A nanobody against a Clostridium gp18 domain protein

The target is a Clostridium protein containing a cyanophage baseplate Pam3 plug gp18 domain, and the sequence used may be only one domain of it. The binder is a nanobody of 120 residues.

Target sequence: MYIIPLTPSPNQTFTSTIPVNGKKLKLFFFLRYNTEQKCWQMDISDSNKNYLVCSIPLVCGCNILEQYDYLNIGSAYIVKADTNILDTKPNEYNLGDKFILAWGDNE

Starting nanobody: QVQLVESGGGLVQAGGSLRLSCAASGFTESIYAMAWYRQAPGKQRELVAAILTSGDTQYADFVKGRFTISRGNAKNTVYLQMNSLSVEDTAVYYCATILPDYSGRYLMYWGQGTQVTVSS

Here is the predicted structure of the unmutated complex.
Amino acid sequence: MYIIPLTPSPNQTFTSTIPVNGKKLKLFFFLRYNTEQKCWQMDISDSNKNYLVCSIPLVCGCNILEQYDYLNIGSAYIVKADTNILDTKPNEYNLGDKFILAWGDNE
Amino acid sequence: QVQLVESGGGLVQAGGSLRLSCAASGFTESIYAMAWYRQAPGKQRELVAAILTSGDTQYADFVKGRFTISRGNAKNTVYLQMNSLSVEDTAVYYCATILPDYSGRYLMYWGQGTQVTVSS
């Protein structure tokens, strides 16, 4: 799995070139923290700034890209950095430290 | 039981080099990725480098071509060659991997860490 380093900075944008399905895929990311839903949300765009994925919640326990399999952009998981973590999703302060974004091939 | 064992840390002068090693054991699946993290006093752990089973490598921006991650000939062994070290590289270096648990969730597993100290 490829690791995408995150910080708990709301409204962050960044680019990552990710090895997916034997190719290098350049993706654009926008992350924000939704205080009402108490979750981080992520948008993904292609190199032409067309949105591929909008407002997916960053939660543990599933492939957060499962319903986007037809886009061939891979699979993604929120991974707990420590077995002592009881929360199932990152809070406003612990994204990137206690909860890590990992990226793999399509399943 | 998953075990990651780091070695190769120590004291080195600025501009010097060290080679870290990590051996992984205690799991039934083929390891898919191994990574090096570091933690300096008062800071959060940060990714240094990772290597996938494909051989694809990943480096943090602060590495700036000074470090190289590679696989060893021994099963589930990785190295971190660190060149042109500076005092800012002083940290505990951890080997890490991501594995599925029985519930299908992914967890990160860590070694005990090896101290790297760079003197000016």

The site on the target joins the N-terminal residues Met1, Tyr2 and Ile3 with the strand from Tyr77 to Lys80, the loop that follows it, and neighboring strands and loops. Numbering is sequential along each chain and follows no antibody scheme. All structures and outcomes here are computed predictions, unconfirmed by experiment. Each variant is made from and compared with the working design, the best one so far.

Variant 1. Q58I replaces a CDR2 glutamine that lies against target Tyr2 and Ile3 and hydrogen bonds to the Ile3 backbone. The variant scores far below the starting design. No reliable complex is predicted, plausibly because an isoleucine side chain cannot supply that bond.

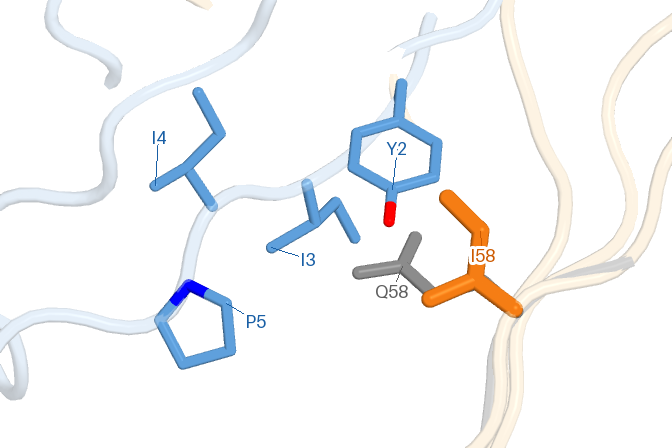
Q58I laid onto the earlier pose, with the old side chain in gray, the new one in orange, and target Tyr2, Ile3, Ile4 and Pro5 in blue. In every panel, a dashed line is a polar contact in that particular model; the text counts only contacts that most of the models share.

Variant 2. Q58H puts an imidazole in place of the same amide beside target Tyr2 and Ile3. The calculation strongly disfavors it and leaves the binder's placement uncertain. Histidine can form hydrogen bonds, but probably lacks the reach and geometry of glutamine.

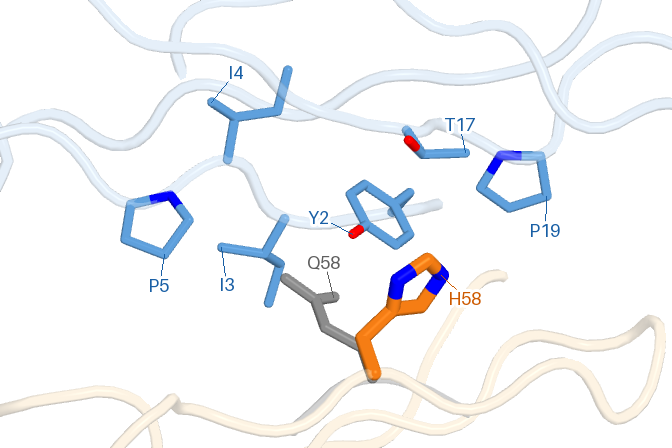
Q58H laid onto the earlier pose, near target Tyr2, Ile3, Pro5 and Pro19.

Variant 3. A35V enlarges a CDR1 alanine that only grazes target Ile3, while Q58L removes the amide bonded to that residue's backbone. The pair scores far below the working design, with no dependable pose. Loss of the amide may be enough to explain this, although the two effects cannot be separated.

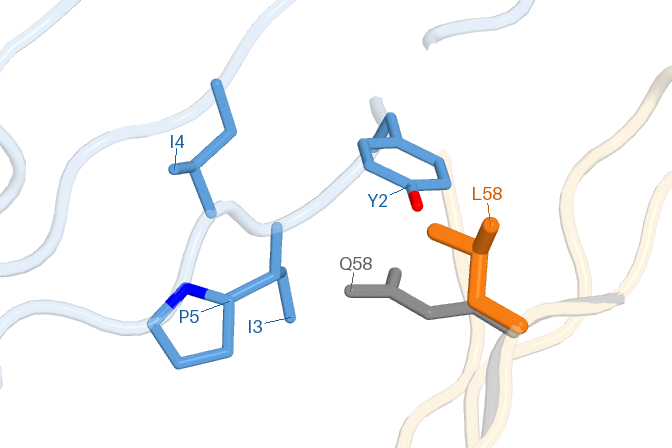
Q58L laid onto the earlier pose, beside target Tyr2 through Pro5.

Variant 4. I98L moves the branch point of a CDR3 side chain resting on target Val79. This mutation is disfavored. Leucine keeps the Val79 contact and also reaches target Met1, so the contacts do not explain the decline; the beta-branched shape of isoleucine may fit better.

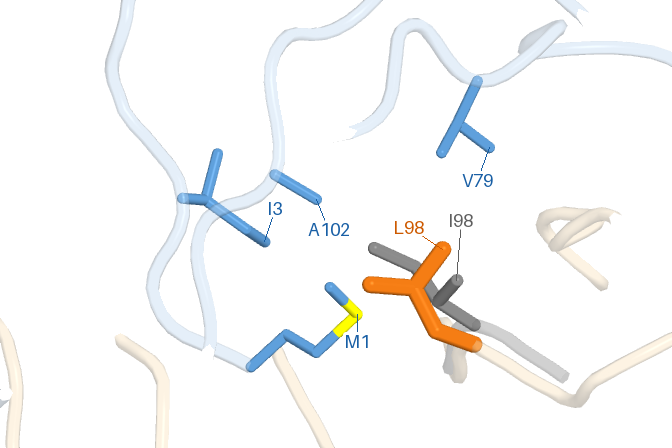
I98L among target Met1, Ile3, Val79 and Ala102.

Variant 5. Q58V sets a short hydrophobic side chain where glutamine meets target Tyr2 and Ile3. It scores far below the working design, and its contacts cannot be assigned with confidence. The result again suggests that nonpolar contact cannot replace the hydrogen bond to the target backbone.

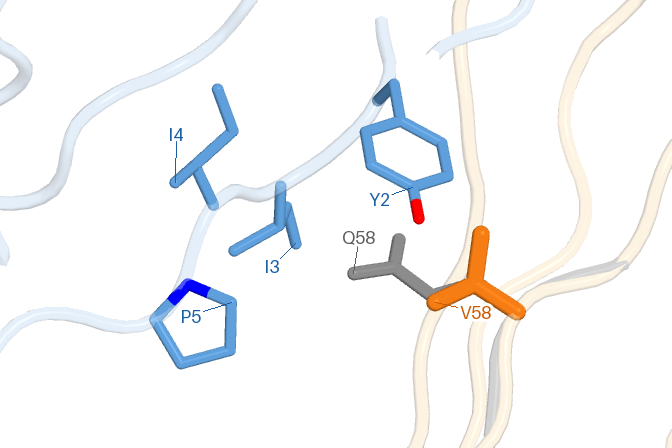
Q58V laid onto the earlier pose, beside target Tyr2 through Pro5.

Variant 6. L107Y exchanges a CDR3 leucine lying against target Lys80 for tyrosine. The calculation favors it, and it becomes the working design. Tyr107 touches both Lys80 and Thr83 of the target. Binder Tyr109 also meets Thr83, and binder Tyr106 gains a main-chain hydrogen bond with Lys80, while binder Arg105 draws back from target Gly61. The larger ring probably helps seat CDR3 along the strand and its adjoining loop.

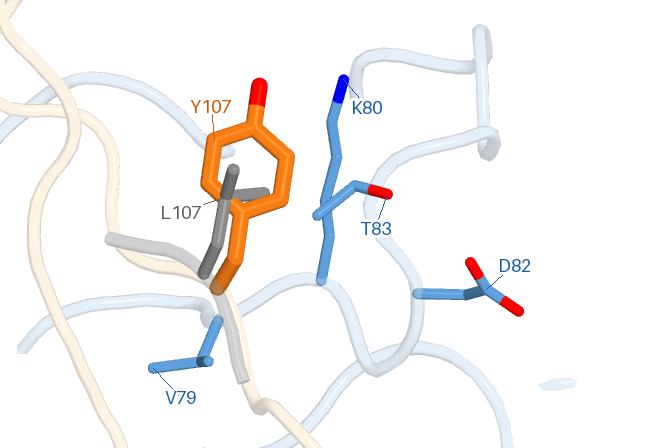
L107Y with target Val79, Lys80, Asp82 and Thr83.

Variant 7. D56R and Y106R introduce two arginines. In CDR2, Asp56 touches target Pro19; in CDR3, Tyr106 covers target Met1, Tyr77 and Val79 and pairs with the Lys80 backbone. The variant is strongly disfavored and yields no trustworthy pose. Placing a charge on a largely nonpolar patch is a likely cost, but neither mutation is tested alone.

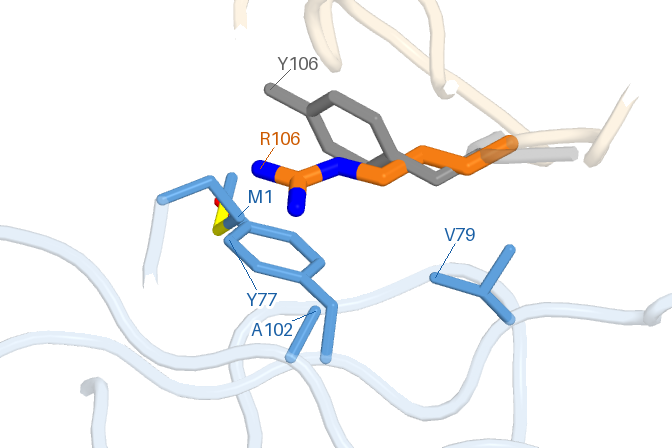
Y106R with target Met1, Tyr77, Val79 and Ala102.

Variant 8. I31T alters a CDR1 residue that has no steady contact with the target. It scores far below the working design. Threonine makes no lasting contact either, yet the binder shifts and its Tyr106 loses the backbone bond to target Lys80. Isoleucine may support the binding loops from within the nanobody.

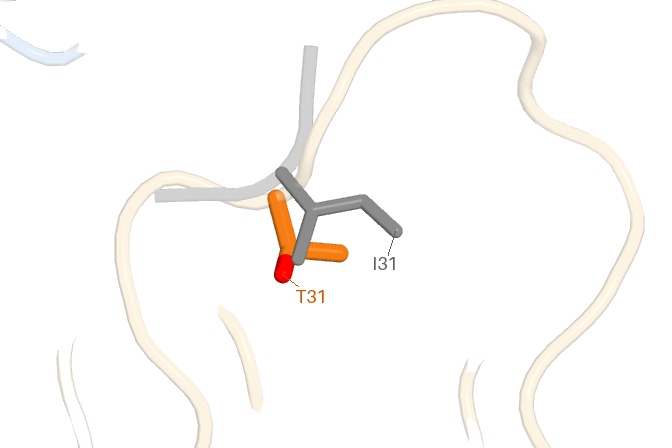
I31T with the old binder laid onto the new pose and no target residue close enough to draw.

Variant 9. T53P places proline at a CDR2 position that does not engage the target. The variant scores about level with the working design and is not carried forward. Proline likewise stays clear of the target, and the loop appears to tolerate its rigidity.

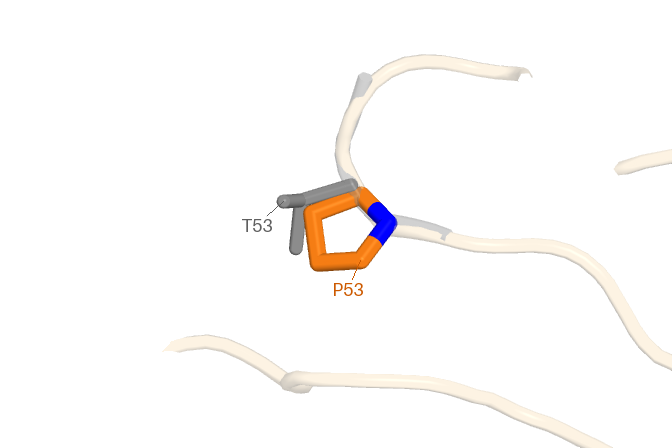
T53P, with no target residue close enough to draw.

Variant 10. Q58M changes the glutamine bonded to target Ile3, and M108L changes a CDR3 methionine that contacts target Ala81 and Ile100 and pairs with the Lys80 backbone. The calculation strongly disfavors the combination and settles on no convincing complex. Every earlier replacement of Gln58 fares similarly, so little can be inferred about Leu108.

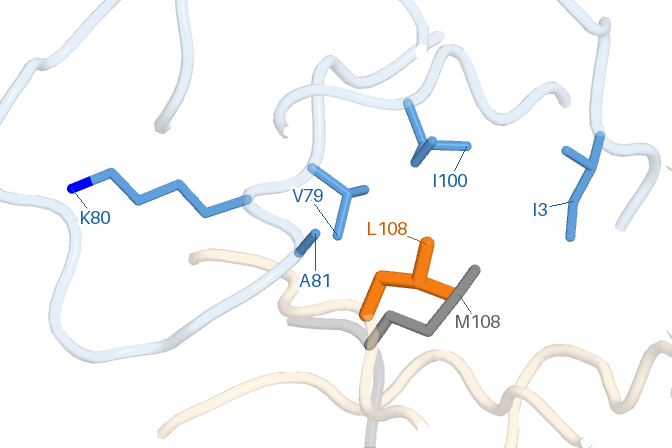
M108L with target Ile3, Val79, Lys80, Ala81 and Ile100.

Variant 11. E29I removes a CDR1 charge that has no regular partner on the target. It scores below the working design. Isoleucine finds no partner either, while binder Tyr106 loses its contact with target Val79 and its backbone bond to Lys80. The effect is presumably indirect, passed on through the loops.

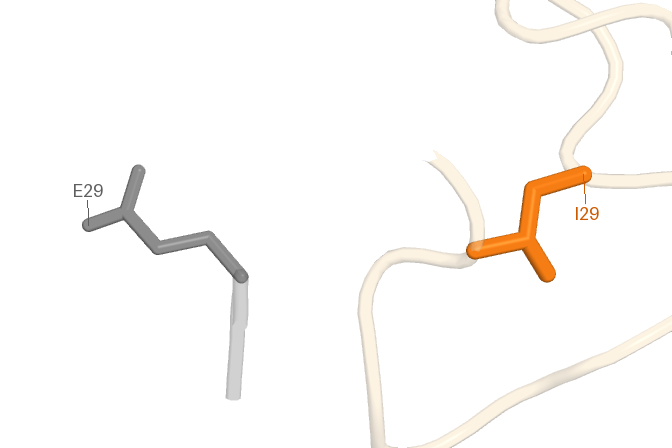
E29I with the old binder laid onto the new pose and no target residue close enough to draw.

Variant 12. M108W substitutes an indole for the flexible side chain against target Ala81 and Ile100. This variant scores far below the working design and cannot be placed reliably. The rigid ring may be too large to let the binder's backbone pair with target Lys80.

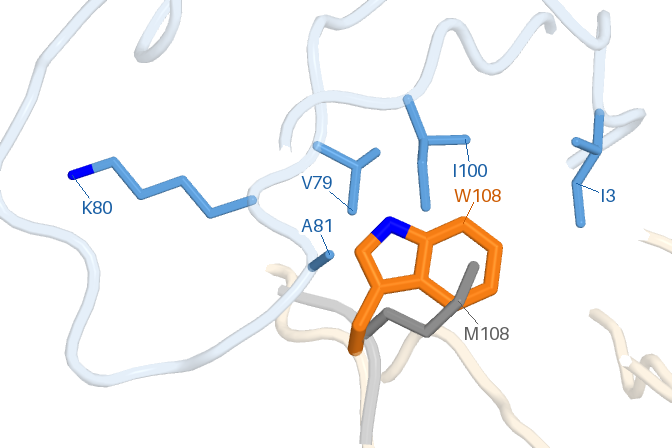
M108W laid onto the earlier pose, near target Ile3, Lys80, Ala81 and Ile100.

Variant 13. A33W enlarges a CDR1 alanine that touches target Met1. The calculation disfavors the mutation. Tryptophan reaches target Met1 and Ile3, and binder Tyr32 also meets Met1, but binder Tyr37 loses Ile3 and binder Tyr106 loses Met1. The bulky ring seems to make its contacts at its neighbors' expense.

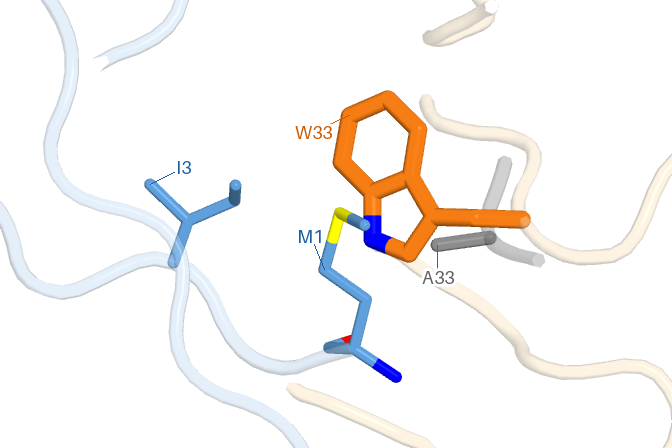
A33W with target Met1 and Ile3.

Variant 14. E29I, at the CDR1 position without a steady target contact, is combined with R105D, at a CDR3 arginine that only brushes target Gly61. Together they score above the working design, and both are carried forward. Ile29 remains off the interface, whereas Asp105 hydrogen bonds to the Gly61 backbone and forms a salt bridge with target Lys80. Since E29I alone is disfavored in the same background, the gain points to R105D, probably through its complementary charge.

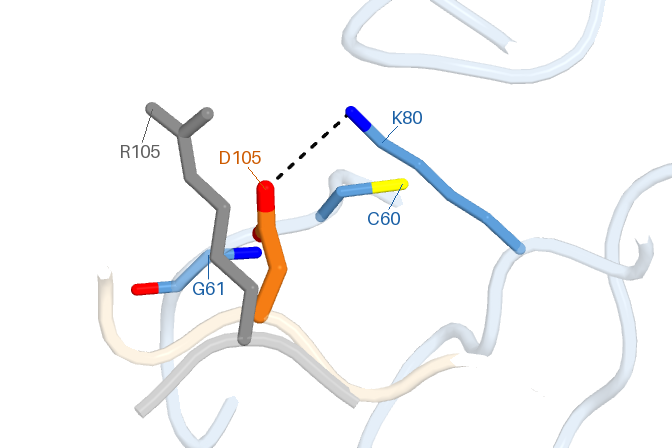
R105D with target Cys60, Gly61 and Lys80.

Variant 15. A33W replaces the alanine on target Met1, now in the background containing Ile29 and Asp105. It scores below this working design. Tryptophan contacts target Met1 and Ile3 and hydrogen bonds to the Met1 backbone, and binder Ile98 also gains Met1. However, binder Tyr37 and Leu52 part from target Ile3 and Tyr2, respectively, which again suggests crowding.

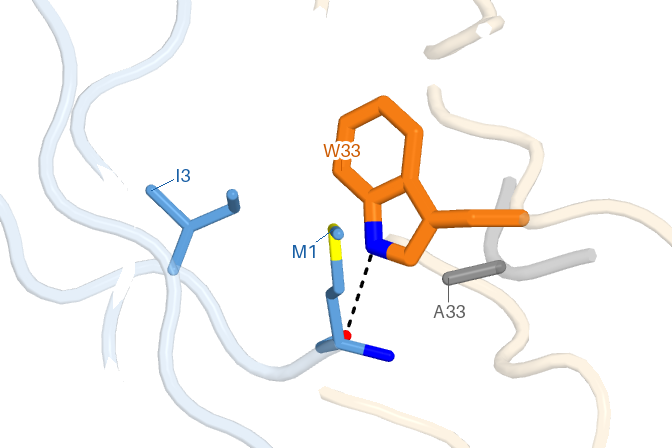
A33W beside target Met1 and Ile3.

Variant 16. D56L makes a CDR2 residue nonpolar where it now only skims target Pro19. The calculation is essentially indifferent, and Asp56 stays. Leucine does settle against the proline, but this apparently peripheral contact seems to add little.

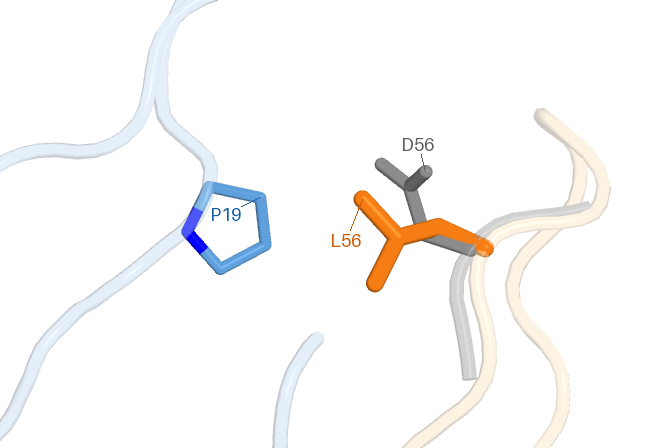
D56L with target Pro19.

Variant 17. A33T adds a hydroxyl and a methyl group to the alanine against target Met1. It is favored and becomes the working design. Threonine keeps the Met1 contact and hydrogen bonds to its backbone, probably without the crowding caused by tryptophan. Binder Tyr37 loses target Ile3 here too, so that loss alone is unlikely to explain the A33W results.

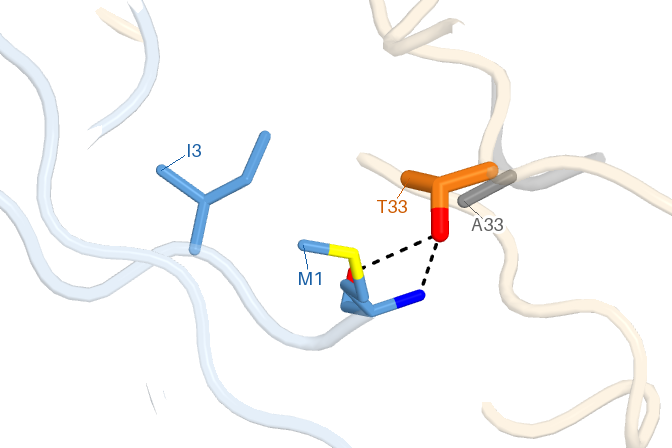
A33T with target Met1 and Ile3.

The best design overall carries E29I, A33T, R105D and L107Y, and it scores far above the start, with a confidently predicted interface.

Final nanobody: QVQLVESGGGLVQAGGSLRLSCAASGFTISIYTMAWYRQAPGKQRELVAAILTSGDTQYADFVKGRFTISRGNAKNTVYLQMNSLSVEDTAVYYCATILPDYSGDYYMYWGQGTQVTVSS

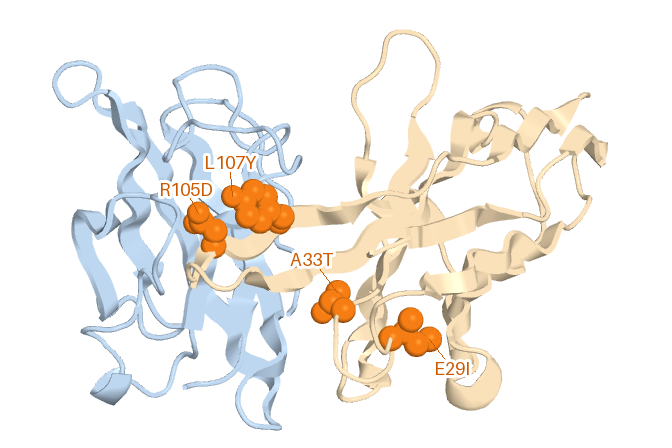
The final complex, with the target in pale blue, the binder in pale orange, and the side chains changed by E29I, A33T, R105D and L107Y as orange spheres.

The predictions favor a binder that hydrogen bonds to this target's exposed backbone in two regions and surrounds those bonds with well-fitted side chains. At the target's N-terminus, they favor glutamine at binder position 58 for the Ile3 backbone and a small hydroxyl-bearing residue, threonine, at 33 for the Met1 backbone. Binder Leu47, Leu52 and Ile98 supply the nonpolar contacts nearby, with isoleucine preferred to leucine at 98.

Around target Lys80 and Ala81, binder Tyr106, Met108 and Trp110 provide the modelled hydrogen bonds to the backbone. The favored CDR3 has an acidic side chain at 105 for target Lys80 and Gly61, an aromatic ring at 106 over target Met1, Tyr77 and Val79, a tyrosine at 107 reaching target Asp82 and Thr83, and a flexible methionine at 108 against target Ile100.

The calculations argue against replacing binder Gln58, against tryptophan at 33 or 108, and against the pair of arginines at 56 and 106. They also favor keeping Ile31, which appears to matter even without a steady contact with the target.